Scientist: The target is the UPF0102 protein COCCU_08905 from Corynebacterium occultum: MGDQHNRRVMLGKQGEAYTADFYRERGAEIIGRNISYPIGEIDIIAREPDGTCVFIEVKTRSTLDFGGAESVTPAKRRRIRAAAARWLGERSGPAKAGVNIRFDVMLLVSNQQGGFHIDLIEGI

The starting design is a 93-residue minibinder: QVVTMDIYLPDEGDLSISFEARLLGDRVPINVEINDQSMLFFVDIKELLKNKESVIKDVFKKVKDYISKDIFFKYFSQFLDKVIKELGLEKYN

Computed backbone of the complex, before any changes:
Amino acid sequence: MGDQHNRRVMLGKQGEAYTADFYRERGAEIIGRNISYPIGEIDIIAREPDGTCVFIEVKTRSTLDFGGAESVTPAKRRRIRAAAARWLGERSGPAKAGVNIRFDVMLLVSNQQGGFHIDLIEGI
Amino acid sequence: QVVTMDIYLPDEGDLSISFEARLLGDRVPINVEINDQSMLFFVDIKELLKNKESVIKDVFKKVKDYISKDIFFKYFSQFLDKVIKELGLEKYN
Repeated sequence: MGDQHNRRVMLGKQGEAYTADFYRERGAEIIGRNISYPIGEIDIIAREPDGTCVFIEVKTRSTLDFGGAESVTPAKRRRIRAAAARWLGERSGPAKAGVNIRFDVMLLVSNQQGGFHIDLIEGI
Repeated sequence: QVVTMDIYLPDEGDLSISFEARLLGDRVPINVEINDQSMLFFVDIKELLKNKESVIKDVFKKVKDYISKDIFFKYFSQFLDKVIKELGLEKYN
């Protein structure tokens, strides 16, 4: 039966939606979702009121047991940075004047009451 | 392939500088990070080879509030030389 697969897909979609709302409530506009290239992936792209483009990876889990703190590795940083450069390059002409950027990781752990416990790692 | 340069200047108010570049088609996206401010610039390879100083001036106009001209020109010029060498950009002449 595909029920466990469907639950994982729905949890991921809920985590993404929660994250998008989180940034919107802080004043950002969501300007991209689910960007995938061979060189890397970006779950959400948000523009903050000051013009900063934030590239966000969302990780959603259904349990509080992480097996230890999840770290941001140099390889992960390289992949999202490569994807971000490509995404911005596709939308910018040669005369683009420079864009303030940031990379965030949002870790969401589903609780029993329809919400999430969040752990946000900003910058880098 | 990524080219990087990281500089820390404690005597300049704990100034932290990080440059990162990679090749993307006929352009070089360059990330310039000064303390907690990060900007991404797209630099044309042929323009970089033809007039490196013009590229430095154009980028400086956007970061001048965060770094002095002397410090930026010194280190960014060194970085661009490293980029040209390590990414093999001379073949685009």

What does the site look like?

Colleague: It spans a target helix bearing Arg81, Ala85, Leu88 and Gly89, a loop with Ala97 and Gly98, and a strand that includes Val99 to Phe103. The structures, and each verdict on whether binding rises, falls or holds, are computed rather than measured.

Scientist: Do the binder swaps glutamate 20 to tyrosine and serine 38 to threonine together strengthen, weaken or preserve binding?

Colleague: They weaken it, by this estimate. In the starting design, Glu20 only grazes target Arg81, while Ser38 rests against target Ile101 and pairs with it through a backbone hydrogen bond. The mutant has no reliable placement, and this pair alone cannot tell us which swap matters. The start remains the working design.

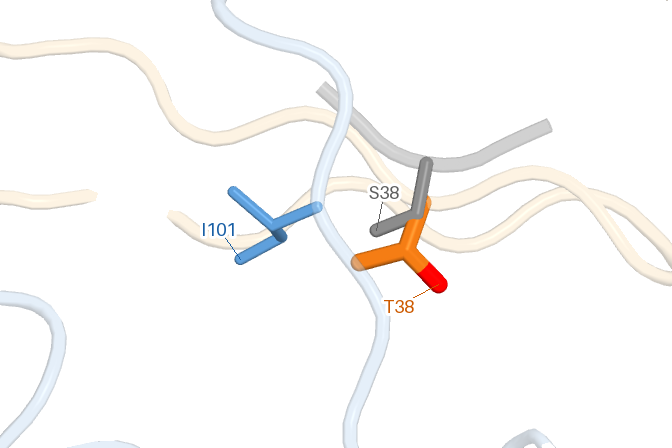
Serine 38 to threonine beside target Ile101, with the old side chain gray, the new one orange and the target blue. Only one of the repeated predictions is pictured each time, with dashes for its possible hydrogen bonds; the text goes by what most predictions agree on, which may be fewer bonds.

Scientist: Up, down or flat: how does leucine 24 to tryptophan affect binding?

Colleague: Down, as predicted. Leu24 sits in a binder loop, just brushing target Ala85 and Arg86. No dependable complex emerges with tryptophan, whose large ring may be hard to fit beside the helix. Leucine stays.

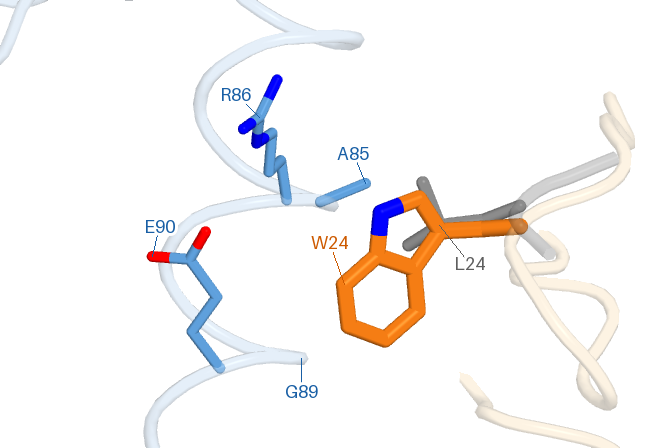
Leucine 24 to tryptophan, with target Ala85, Arg86, Gly89 and Glu90.

Scientist: What is the expected effect on binding of glutamate 33 to tyrosine with serine 38 to asparagine?

Colleague: Decline. Glu33, on the binder's third strand, lightly touches target Arg81, and Ser38, on the fourth, pairs with target Ile101. The mutant's contacts are uncertain, and neither swap is kept. Position 38 is a suspect again, though it has not changed alone.

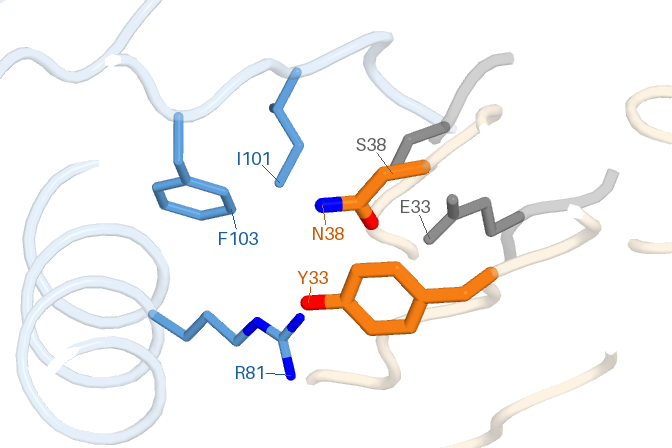
Serine 38 to asparagine and glutamate 33 to tyrosine, with target Arg81, Ile101 and Phe103.

Scientist: What is your best estimate for phenylalanine 42 to asparagine?

Colleague: It weakens predicted binding. Phe42, on the binder's fourth strand, lies against target Ala85, Leu88 and Gly89. Alanine and glycine leave a shallow helix surface that suits a broad ring. The mutant has no clear docking position, probably because small, polar asparagine cannot cover that patch. Phenylalanine stays.

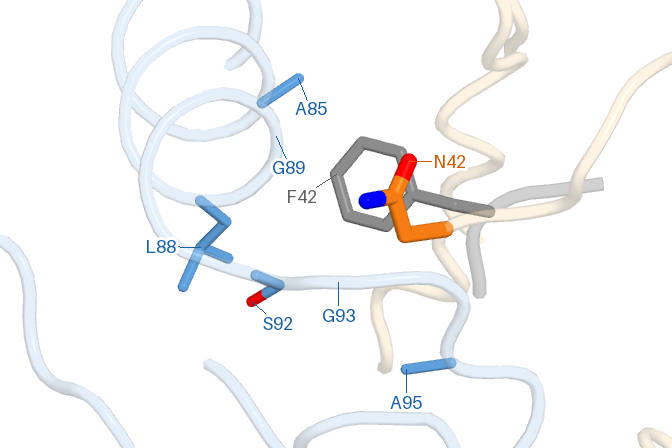
Phenylalanine 42 to asparagine, with target residues including Ala85, Leu88 and Gly89.

Scientist: Is binding up, down or flat with leucine 40 to asparagine and phenylalanine 41 to leucine?

Colleague: Down, in the prediction. Binder Leu40 nestles among target Ala85, Leu88 and Ile101, with a backbone hydrogen bond to Val99. Binder Phe41 covers target Ala97 and Gly98. The mutant cannot be placed reliably and is dropped. Burying an amide among nonpolar groups is a plausible cost, but losing the ring could also matter.

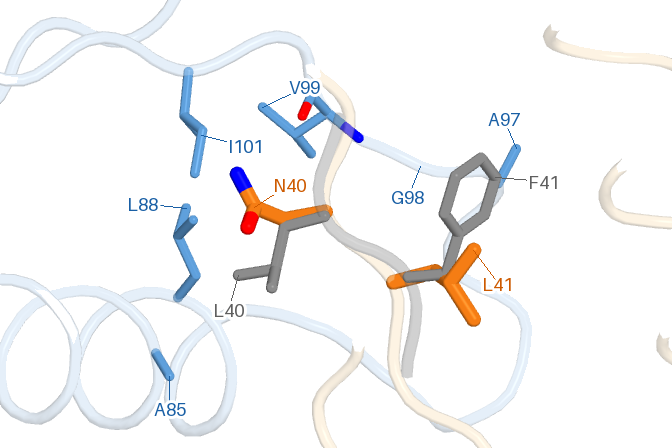
Leucine 40 to asparagine and phenylalanine 41 to leucine, overlaid on the earlier pose near target Ala85, Leu88, Ala97, Gly98 and Ile101.

Scientist: A verdict on the computed effect of glutamate 20 to methionine with phenylalanine 42 to glutamate?

Colleague: Decline. Binder Glu20 has only a marginal contact with target Arg81 to lose, whereas the other swap puts a charge where Phe42 covers the nonpolar helix patch. I suspect the latter, though the swaps are not separated and the new contacts are unresolved. Neither carries forward.

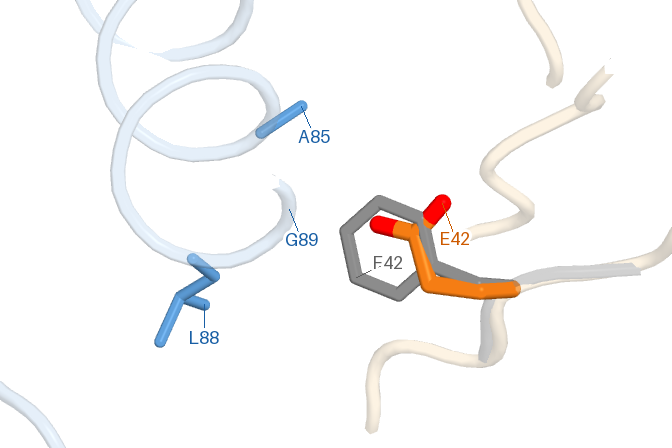
Phenylalanine 42 to glutamate, overlaid on the earlier pose beside target Ala85, Leu88 and Gly89.

Scientist: Does glutamate 20 to tyrosine alone strengthen, weaken or preserve binding?

Colleague: It roughly preserves it, by this estimate. Where glutamate on the binder's second strand skims target Arg81, tyrosine lies against target Arg78 and Arg81 and hydrogen-bonds to Arg77. The added contact brings no clear gain, so Glu20 stays. This also points to threonine 38 as the likelier problem in the first mutant.

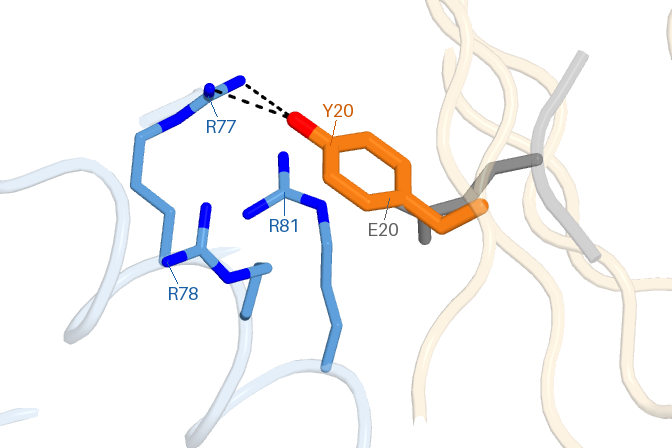
Glutamate 20 to tyrosine, with target Arg77, Arg78 and Arg81.

Scientist: Up, down or flat for arginine 27 to serine?

Colleague: Down, as modelled. Arg27, on the binder's third strand, hydrogen-bonds to the backbone of target Gly89 near the helix's end. Serine is probably too short to reach, although the mutant's position is too uncertain to show it. Arginine stays.

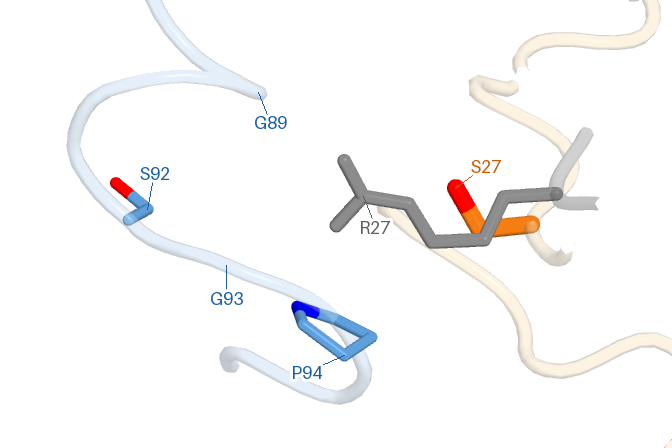
Arginine 27 to serine, with target Gly89, Ser92, Gly93 and Pro94.

Scientist: What is predicted for leucine 24 to tryptophan with lysine 62 to isoleucine?

Colleague: Decline. Leu24 is at the fringe of the target helix, and Lys62, on the binder's second helix, leans on target Ala97. As with tryptophan alone, no convincing complex appears. Isoleucine does not rescue it, and both swaps are dropped.

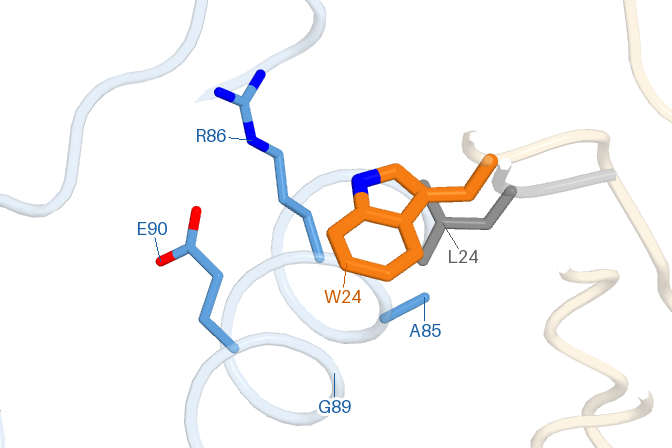
Leucine 24 to tryptophan, near target Ala85, Arg86, Gly89 and Glu90.

Scientist: What is your estimate for arginine 27 to tyrosine with phenylalanine 42 to tyrosine?

Colleague: Weaker binding is expected, so neither is kept. Both binder positions meet the target around Gly89, and the mutant's arrangement is unclear. Losing arginine's hydrogen bond could hurt, as could adding a hydroxyl beside the nonpolar patch.

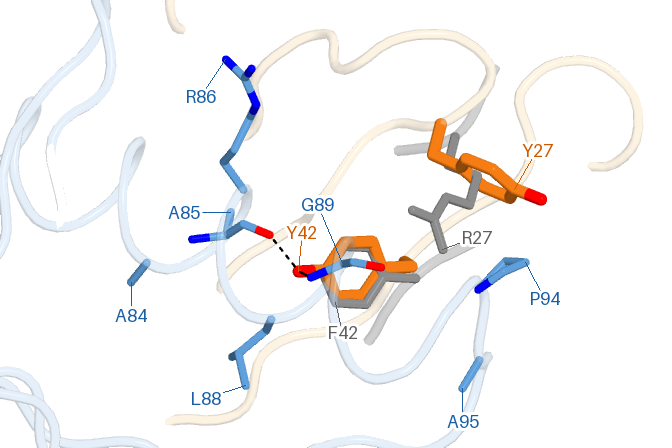
Phenylalanine 42 to tyrosine and arginine 27 to tyrosine, with target residues including Ala85, Leu88 and Gly89.

Scientist: Which way does binding go with arginine 22 to phenylalanine and leucine 40 to histidine?

Colleague: Down, by the prediction. Arg22, in a binder loop, touches target Ala82, while Leu40 sits between the target's helix and strand. Polar histidine may suit that space poorly, but with paired swaps and no trustworthy placement, that is an inference. The working design is unchanged.

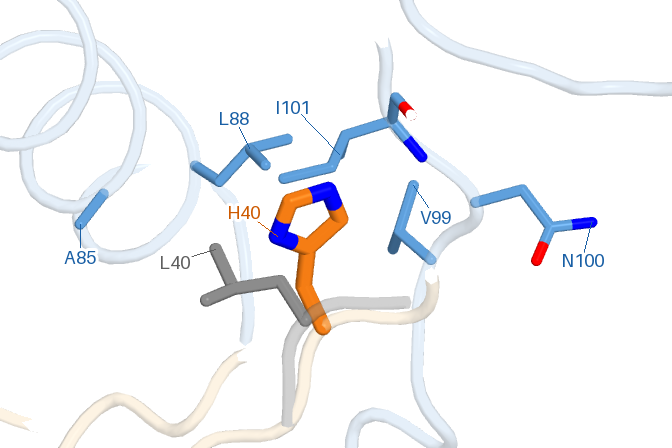
Leucine 40 to histidine, overlaid on the earlier pose near target Ala85, Leu88, Val99 and Ile101.

Scientist: A verdict on the predicted effect of aspartate 44 to proline with aspartate 58 to asparagine?

Colleague: Improvement. Position 44 is on the binder's fourth strand and 58 on its second helix. Neither touches the target consistently, before or after, so contacts do not explain the result. Proline restricts the backbone and both swaps remove negative charge, so an indirect effect is possible. Both enter the working design.

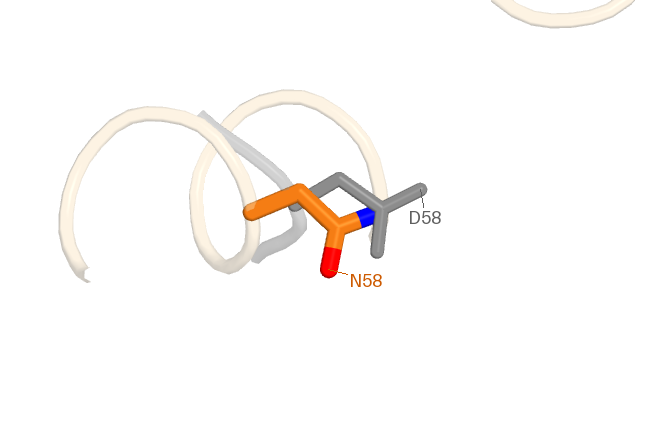
Aspartate 58 to asparagine, with no target residue near enough to be drawn.

Scientist: Do leucine 40 to glutamine and phenylalanine 41 to glutamate strengthen, weaken or preserve binding?

Colleague: They weaken it greatly, by this estimate. In the working design, Leu40 pairs with the backbone of target Val99 and touches Ile101, while Phe41 covers target Ala97 and Gly98. The mutant has no reliable fit and is dropped. These polar side chains would probably have to shed water with little in return.

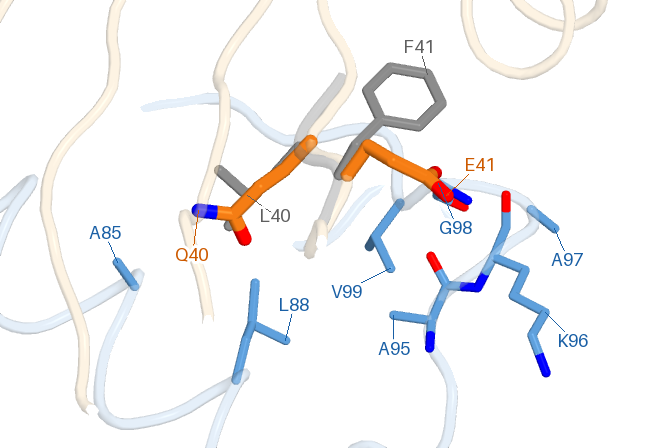
Leucine 40 to glutamine and phenylalanine 41 to glutamate, overlaid on the earlier pose near target Leu88, Ala97, Gly98 and Val99.

Scientist: Up, down or flat for asparagine 31 to phenylalanine?

Colleague: Up, by a large predicted margin. Asn31, on the binder's third strand, hardly reaches target Arg81 and Ile101. Phenylalanine presses against Arg81 and Ala85 on the target helix and Ile101 and Phe103 on its strand. The ring seems to fill the space between them, burying nonpolar surface that a small amide cannot. It joins the working design.

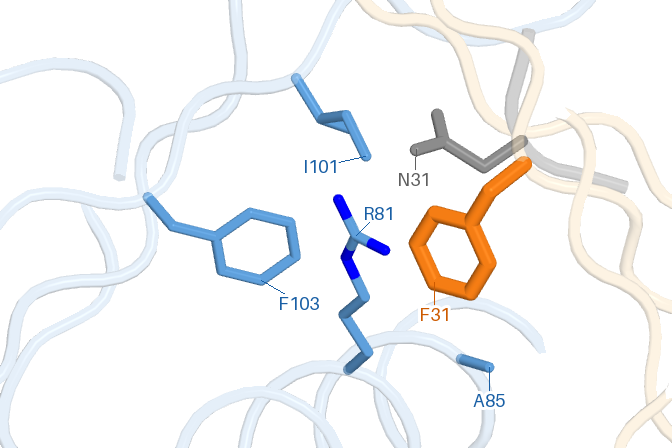
Asparagine 31 to phenylalanine, with target Arg81, Ala85, Ile101 and Phe103.

Scientist: What is expected of phenylalanine 41 to histidine with phenylalanine 42 to alanine?

Colleague: Decline, and a steep one. These binder rings cover the target loop at Ala97 and Gly98 and the helix at Ala85, Leu88 and Gly89. Histidine is more polar and alanine much smaller, so that cover is probably lost, though the new contacts are uncertain. Both phenylalanines stay.

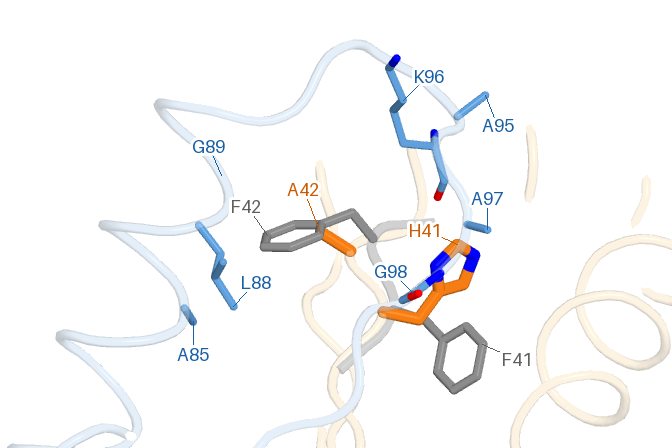
Phenylalanine 41 to histidine and phenylalanine 42 to alanine, with target residues including Ala85, Leu88, Gly89, Ala97 and Gly98.

Scientist: What is your estimate for arginine 22 to methionine with serine 38 to glutamate?

Colleague: They strengthen predicted binding. In the working design, Arg22 hydrogen-bonds to the backbone of target Arg78 and touches Arg81 and Ala82; methionine retains only the Ala82 contact. Binder Glu38 keeps serine's backbone bond to target Ile101, rests against that residue and forms a salt bridge with target Arg81, while binder Glu33 loses its own bridge to that arginine.

Glutamate offers a charge that threonine and asparagine lack, and removing Arg22 may ease repulsion from this arginine-rich helix. Neither swap can take the credit alone, and both carry forward.

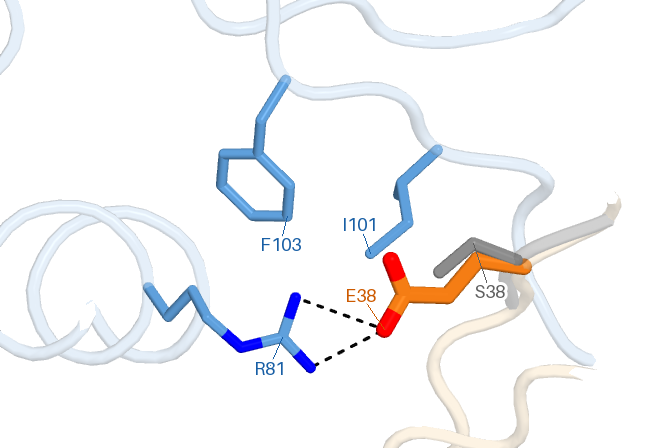
Serine 38 to glutamate, with target Arg81, Ile101 and Phe103.

Scientist: Up, down or flat for glutamate 33 to tyrosine?

Colleague: About flat, as computed. Binder Glu33 now only grazes target Arg77, and tyrosine makes no lasting contact, so glutamate stays. That hints that asparagine 38 is the liability in the earlier pair, though the surrounding design differs.

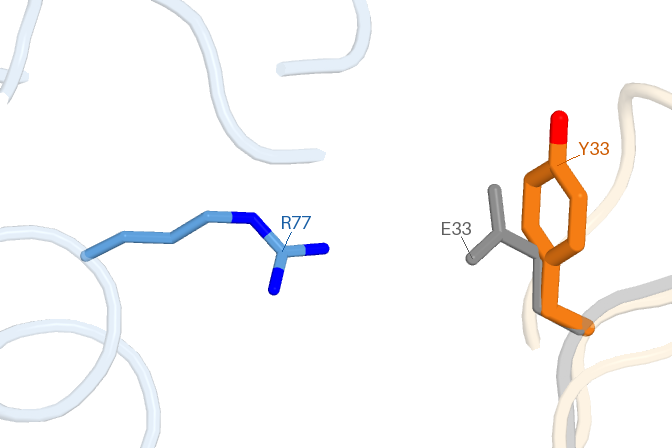
Glutamate 33 to tyrosine, with target Arg77.

Scientist: Which design comes out best overall?

Colleague: The working design with Met22, Phe31, Glu38, Pro44 and Asn58, which is predicted to bind far better than the start and has a confidently modelled interface: QVVTMDIYLPDEGDLSISFEAMLLGDRVPIFVEINDQEMLFFVPIKELLKNKESVIKNVFKKVKDYISKDIFFKYFSQFLDKVIKELGLEKYN

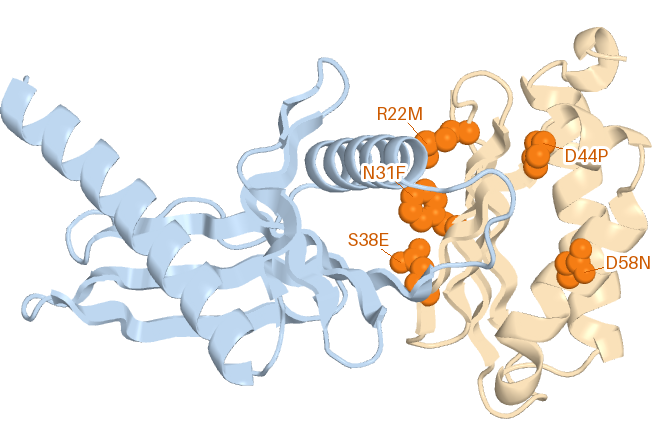
The whole final complex, with the target pale blue, the binder pale orange and side chains that differ from the start as orange spheres.

Scientist: So what does this target want from a binder?

Colleague: The predictions favor a binder strand that pairs with target Val99 and Ile101 through the backbone at positions 40 and 38, surrounded by nonpolar packing. That means Leu40 and Phe31 between the target's helix and strand, Phe42 on the shallow helix patch and Phe41 over the loop. Binder Pro29 adds contact with target Ala85, and binder Met39 with target Gly98 to Asn100.

At the rim, they favor a long hydrogen-bond donor, binder Arg27, reaching target Gly89. In the best design, binder Glu20 and Glu38 also form salt bridges with target Arg81. The gain from Glu38 is seen only together with Met22, and that from Pro44 only with Asn58.

They disfavor serine at binder position 27, tryptophan at 24 and asparagine at 42. Paired swaps also argue against polar or smaller replacements across 40 to 42, and probably against threonine or asparagine at 38. Tyrosine at 20 or 33 brings no clear gain, so an added ring seems most useful where it fills a nonpolar gap, as at 31.